User: A tryptophan stands among the leucines and lysines of a helical stretch near the C-terminus of my target, the bacterial NADP-dependent 3-hydroxy acid dehydrogenase YdfG. What does a minibinder need there?

The target sequence is MNLKDKIVVITGAGSGMGRAYAKVYAEAGAHLALNDYNASALAETVALYGNPQTISCSFDVADRSAMFAFAEQVLKTFGRVDIVINNAGILGGFKPVWELTPSEFERTLSINLGGVVNGTQAFLPAMLKAQSGQIVNVSSIFGLIGAPNHGDYSASKFAVRGFTEALMTELQETGVTAHLVHPGGIATDICKINGEEQAFSKHYLKTSAEDIAYHVRTKLSKGSAKIVYGKDSLKTWLASNFMPLKWLAKLVWFDIKPVLDPSPYNKVRR

The starting binder is MSKSEKAYMEMFLAWLAAADVFEDTGDLKEVAKILKKAWDKLEKSGLLTDELRKDYKAFMDMLEDYDPDFEKYKKYFQ

Here is the predicted structure of the unmutated complex.
Amino acid sequence: MNLKDKIVVITGAGSGMGRAYAKVYAEAGAHLALNDYNASALAETVALYGNPQTISCSFDVADRSAMFAFAEQVLKTFGRVDIVINNAGILGGFKPVWELTPSEFERTLSINLGGVVNGTQAFLPAMLKAQSGQIVNVSSIFGLIGAPNHGDYSASKFAVRGFTEALMTELQETGVTAHLVHPGGIATDICKINGEEQAFSKHYLKTSAEDIAYHVRTKLSKGSAKIVYGKDSLKTWLASNFMPLKWLAKLVWFDIKPVLDPSPYNKVRR
Amino acid sequence: MSKSEKAYMEMFLAWLAAADVFEDTGDLKEVAKILKKAWDKLEKSGLLTDELRKDYKAFMDMLEDYDPDFEKYKKYFQ
Repeated sequence: MNLKDKIVVITGAGSGMGRAYAKVYAEAGAHLALNDYNASALAETVALYGNPQTISCSFDVADRSAMFAFAEQVLKTFGRVDIVINNAGILGGFKPVWELTPSEFERTLSINLGGVVNGTQAFLPAMLKAQSGQIVNVSSIFGLIGAPNHGDYSASKFAVRGFTEALMTELQETGVTAHLVHPGGIATDICKINGEEQAFSKHYLKTSAEDIAYHVRTKLSKGSAKIVYGKDSLKTWLASNFMPLKWLAKLVWFDIKPVLDPSPYNKVRR
Repeated sequence: MSKSEKAYMEMFLAWLAAADVFEDTGDLKEVAKILKKAWDKLEKSGLLTDELRKDYKAFMDMLEDYDPDFEKYKKYFQ
């Protein structure tokens, strides 16, 4: 694949899937414009996969004015933007709804949804003027189904899906496309309640992140609107489309229950 | 569950088993065997409703979108 001279913007590029996207697009010859909240993690990604033309900026994607300033810098430097990957996100409070605080919920939405909206709105006008570009919004398999301890996370990732699907309809008569990614592999790590599984999960997620990034790059080059890939993603996608919701809720609960901290649930069990 | 609900659940469980085989191995022939076995059982029992046939088509379309190589086996399940 040859993306020589293409400009690829990636949010959350300091680690995980964001760093994996930076790798796979740099390998394809693209120039990178990178964001992350963590300045040192971002610098690591730039050192690994950047070039002298790479732009990087450390800011919270929920900060709308910072995102728009970043977009102005990218467009001033490169004169164009070809792909925007709105990948930045957090896992949220990871607790049942009755234990989530309003600030935890608002924080998760502000980053996982607000960051996607900010990144889309900051770059989309230039793409529309050029009649060219791809907006890539990263949801999750927990944007296809709800899961215990993910009330904030799933709400945010379902909202990313809704936002992106609406945008797809709005772009139909334009040269710009929107794309929705539902990566898998996260459910196993999020469901672990003991630290002993964290080391294995961190290794697995790191390997899975690169496989997902290569798959997404390939699917985007073919114009795919929805990209579902990674551990448990096909099963989750099938269940979300064909299983009645009452049965789905039971399936998800009993699949995930064994790896959750039971104490919040024991307090309310009948 | 009603007979129709049980038939739908049986087909869905076959779809999950096939998805596991595909994710673990990529063996489309084994995927086809699993799906064919479930289909034939329901057909023999007279439980393949128009609704199940419609959803089966939607399922096959999802598999093709997930992995284009699955197209080679699409006609096997029609």

Advisor: That tryptophan is the target's W237. Every structure here is predicted, and every statement about binding is inferred from those predictions rather than measured. Each mutant is compared with the parent, the best design so far. The starting parent has no reliably placed binding mode.

User: What does F12->I/A58->E/Y66->W do to the binder?

Advisor: It is expected to reduce affinity. Position 12 is in the binder's first helix, and 58 and 66 are in its third. Neither mutant nor parent docks convincingly, so contacts cannot explain the drop.

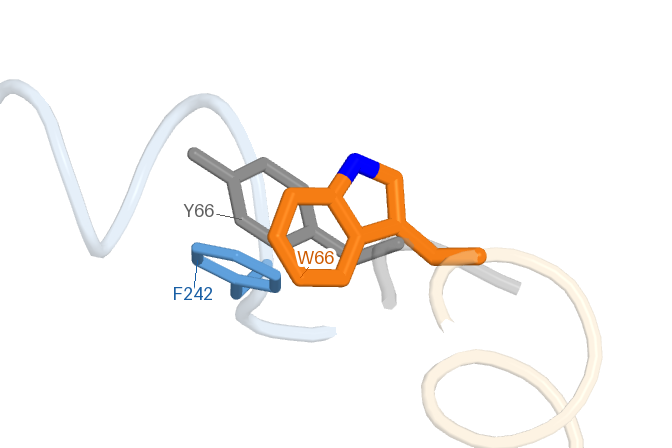
Y66->W near target F242, with the old binder overlaid on the new pose, the old side chain in gray, the new in orange and target residues in blue. The close-ups each come from a single predicted structure, whose polar contacts are dashed; the text follows the consensus of the predictions, so the two can differ.

User: And F12->M/L16->P/E23->N, all in the first helix?

Advisor: The predicted effect is negative. Proline lacks the backbone NH a helix needs and may distort this one, but the placement is still too uncertain to read.

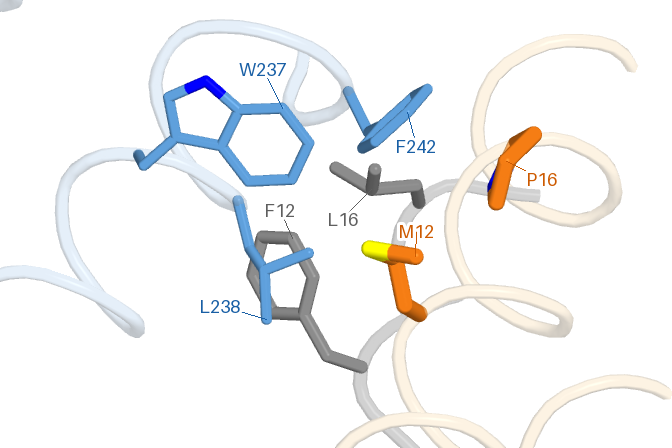
F12->M and L16->P with target W237, L238 and F242, the old binder overlaid on the new pose.

User: How about D20->S/Y66->R?

Advisor: It scores below the parent. The binder loses an acid on the first helix and gains a base on the third, with no trustworthy contacts to show which matters.

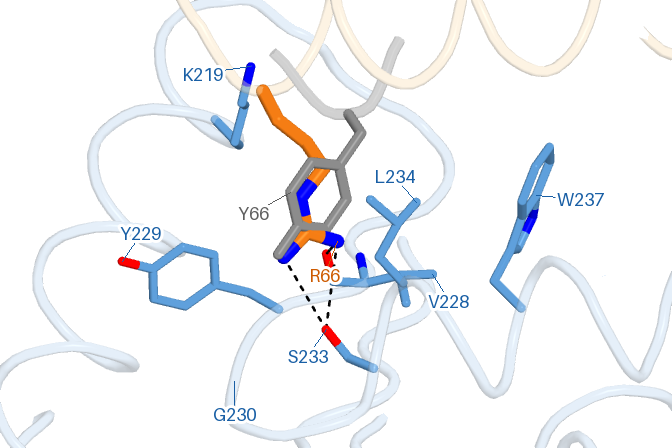
Y66->R with target K219, V228, Y229 and W237.

User: What about A19->Y/D55->V?

Advisor: This mutant underperforms in silico. It adds a bulky ring to the first helix and a branched hydrophobe to the third, but the docking stays unresolved, as does the cause.

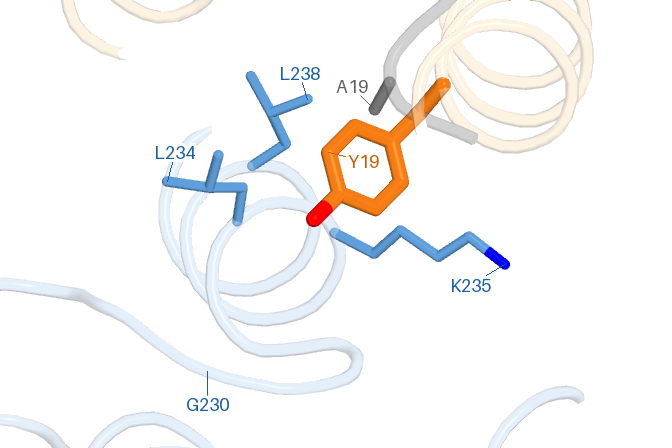
A19->Y with target G230, L234, K235 and L238.

User: And F12->G/F59->M?

Advisor: It is predicted to diminish binding. Two aromatic rings go, and glycine tends to loosen helices, though that is a guess without a defined interface. The starting design remains the parent.

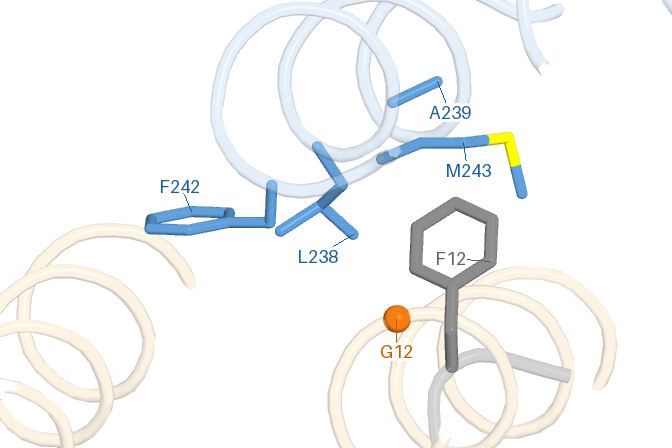
F12->G with target L238, A239, F242 and M243.

User: What happens with L16->F/D55->R/Y66->I?

Advisor: It is expected to enhance affinity greatly, and a well-defined complex appears. Binder F16 nestles against target K235, L238, M243 and L251. On the third helix, R55 lies against target F242, and I66 meets Y229 on a target strand. This surface is largely nonpolar, which plausibly suits a phenyl ring, an isoleucine and the hydrocarbon stem of arginine. No single substitution can take the credit, and all three enter the new parent.

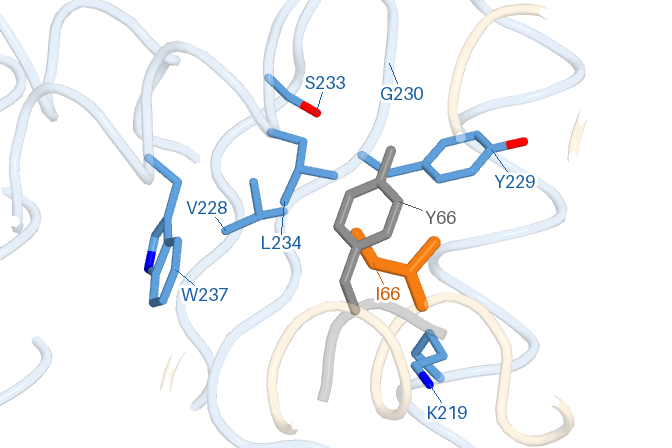
Y66->I with target K219, V228, Y229 and W237.

User: From there, what does E5->S/F12->Y/F16->E do?

Advisor: It scores far below the parent, and the defined binding mode disappears. Binder E5 only grazes target W247, but F12 covers L238, A239, F242 and M243, adjoining the patch under F16. Putting a hydroxyl and a carboxylate on that greasy surface is probably costly.

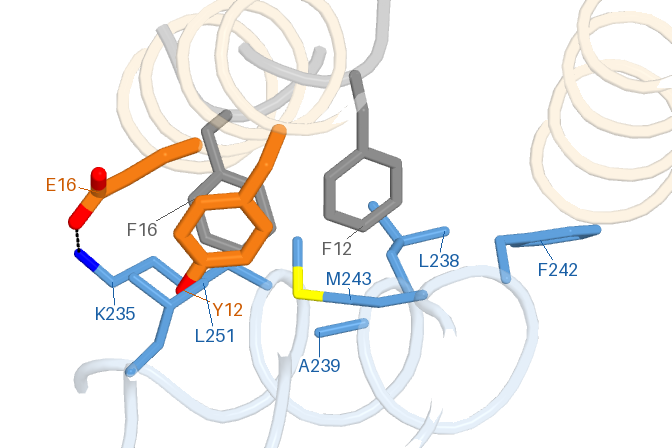
F12->Y and F16->E with target K235, L238, F242 and M243.

User: And F16->E/R55->L/M62->V?

Advisor: The predicted effect is strongly negative, with no dependable docking. The substitutions disturb the F16 patch, R55 on target F242, and M62 on target V228 and W237. Recurring in another large drop makes glutamate at 16 a suspect, even with target K235 nearby, but it is never tested alone.

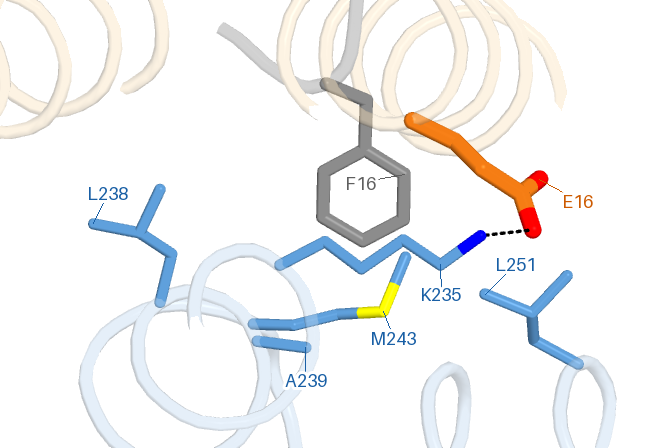
F16->E with target K235, L238, M243 and L251.

User: What about F16->W/E23->V?

Advisor: It underperforms in silico, although it still docks. Binder W16 keeps only target K235, suggesting that the larger ring fits the nonpolar patch less well. In the parent, E23 hydrogen-bonds to the backbone of target D232 and L234, despite the like charge of D232. Valine still touches L234 but cannot make those bonds. Binder Y8 also loses target W247.

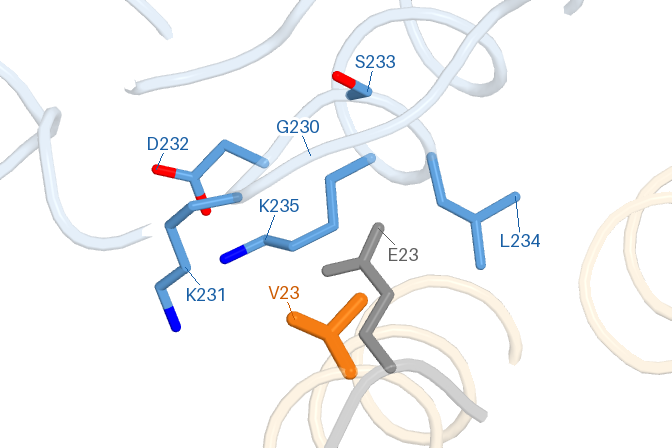
E23->V with target K231, D232, L234 and K235.

User: How does F22->Q/A58->V/L63->F fare?

Advisor: It is predicted to diminish binding sharply, and its placement becomes uncertain. In the parent, F22 rests on target L234, L63 brushes the same leucine, and A58 just reaches W237 and F242. A polar amide at 22 may cover L234 poorly, or a ring at 63 may crowd it.

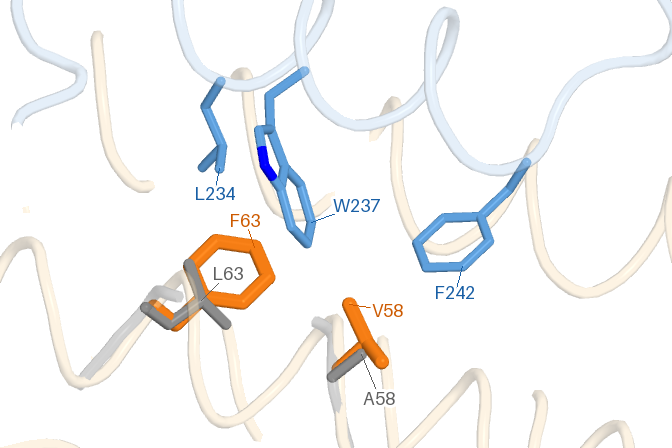
A58->V and L63->F with target L234, W237 and F242, the mutant overlaid on the parent's pose.

User: And F12->L/W15->F/M62->H?

Advisor: This one outperforms in silico and becomes the parent. Binder L12 touches target F242 and W247, giving up the L238, A239 and M243 contacts of F12. F15 holds L238 and F242 just as tryptophan does, and H62 keeps W237 while releasing V228.

Elsewhere, binder Y8 gains target F242, L63 settles onto L234, and F16 gains A239 but loses L251. Binder D20 stops packing against K235. The smaller side chains may let the helices seat better, though their contributions cannot be separated.

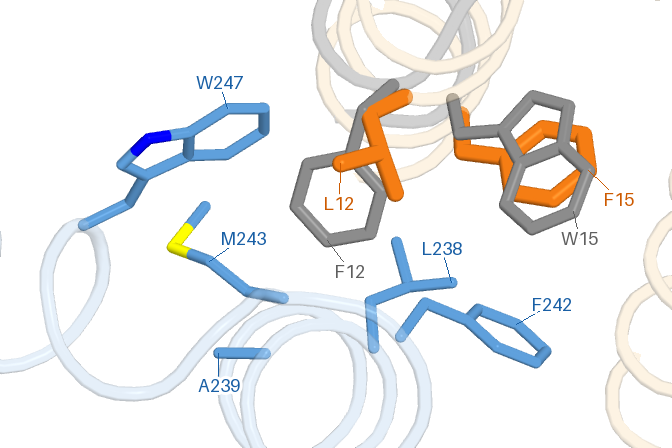
F12->L and W15->F with target L238, F242, M243 and W247.

User: What does A19->D/D24->Y/H62->L do?

Advisor: It is expected to reduce affinity severely, leaving no credible complex. Binder A19 sits against target L234, where a carboxylate would probably be hard to bury. The mutant also replaces H62 on target W237 and D24, which skims K231, so the blame may be shared.

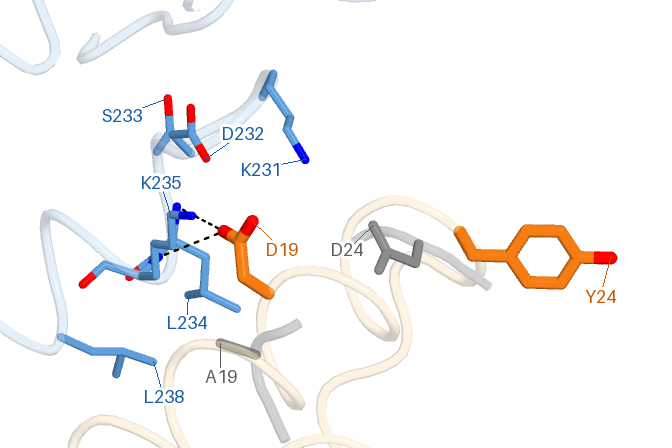
A19->D and D24->Y with target K231, D232, L234 and K235.

User: And F15->Y/A19->I/E23->W?

Advisor: It scores far below the parent and no longer docks reliably. Tyrosine brings a hydroxyl toward target L238 and F242, isoleucine adds bulk against L234, and tryptophan removes the carboxylate that bonds to the backbone at D232 and L234. Crowding and lost hydrogen bonds are both plausible causes.

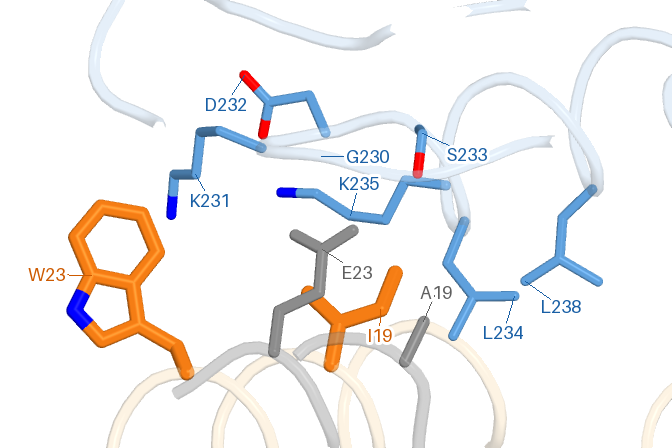
E23->W and A19->I with target D232, L234, K235 and L238, the mutant overlaid on the parent's pose.

User: How about K3->E/A58->I/H62->Q?

Advisor: The predicted effect is neutral, so the parent stays. Position 3 has no lasting target contact either way. Binder I58 presses on target W237 and F242, which alanine scarcely reaches, and Q62 keeps W237, but L63 comes off L234. Gains and losses may cancel. Since isoleucine is tolerated here, bulk at 58 seems an unlikely explanation for the earlier drop with valine.

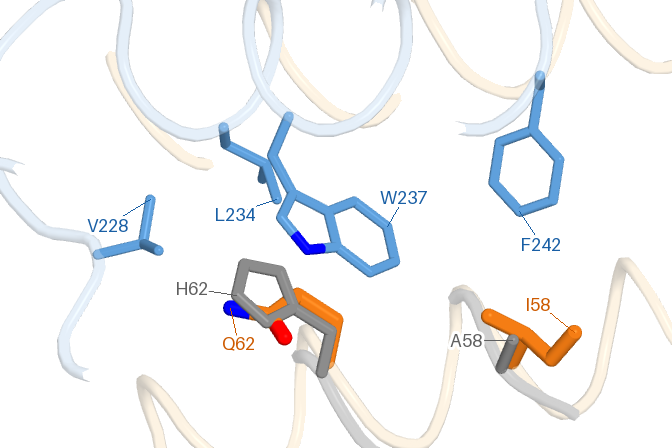
H62->Q and A58->I with target V228, L234, W237 and F242.

User: What about R55->N/Y56->F?

Advisor: It is predicted to boost binding, and both substitutions are kept. Binder N55 lies against target F242 as arginine does, so that contact needs neither a long side chain nor a positive charge. Position 56 makes no steady contact with the target as tyrosine or phenylalanine. The contacts do not explain the gain.

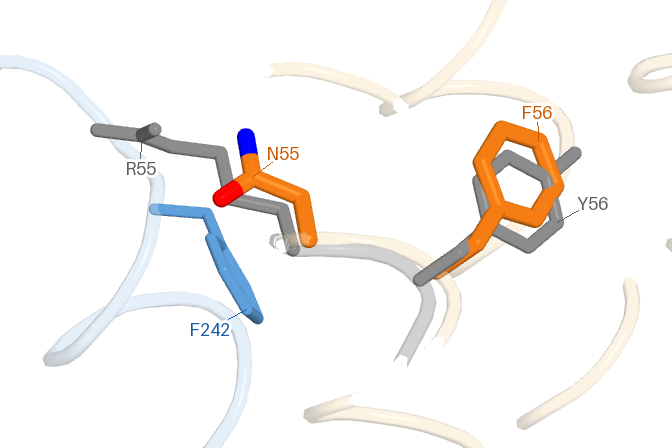
R55->N and Y56->F with target F242.

User: Which design comes out best overall?

Advisor: That last mutant, which scores far above the start and has a confidently predicted interface. Relative to the start, it carries F12->L/W15->F/L16->F/D55->N/Y56->F/M62->H/Y66->I.

Its sequence is MSKSEKAYMEMLLAFFAAADVFEDTGDLKEVAKILKKAWDKLEKSGLLTDELRKNFKAFMDHLEDIDPDFEKYKKYFQ

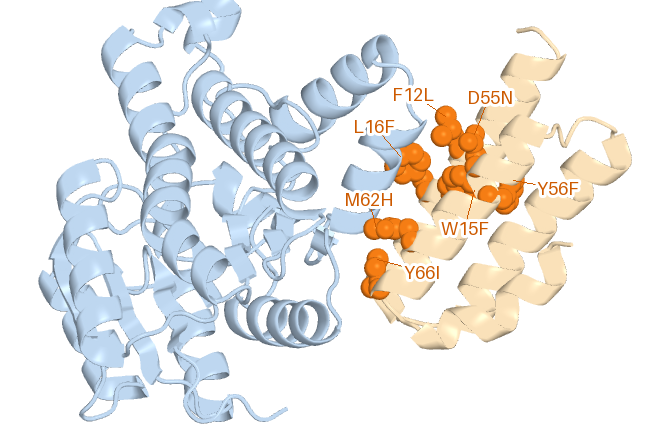
The whole final complex, with the target in pale blue, the binder in pale orange and side chains that differ from the start as orange spheres.

User: So what does this target want from a binder?

Advisor: The predictions favor two helices covering the nonpolar surface around target L234, W237, L238 and F242. On the binder's first helix, they favor phenylalanine at 16 against K235, L238, A239 and M243, with moderately sized hydrophobes, L12 and F15, on F242 and M9 on W247. A small A19 joins F22 on L234. On the third helix, F59 and L63 also cover L234, N55 meets F242, and I66 meets Y229. Position 62 lies on W237, where methionine, histidine and glutamine all make contact.

Polar contacts border this core. Binder Y8 and E23 hydrogen-bond to the backbone of target F242 and L234 respectively, while D20 and D65 form salt bridges with target K235 and K219.

Because the substitutions come in groups, the warnings are inferences. The predictions disfavor acids at 16 or 19, tryptophan or proline at 16, extra bulk at 19, tyrosine at 12 or 15, glutamine at 22, and giving up the hydrogen-bonding glutamate at 23.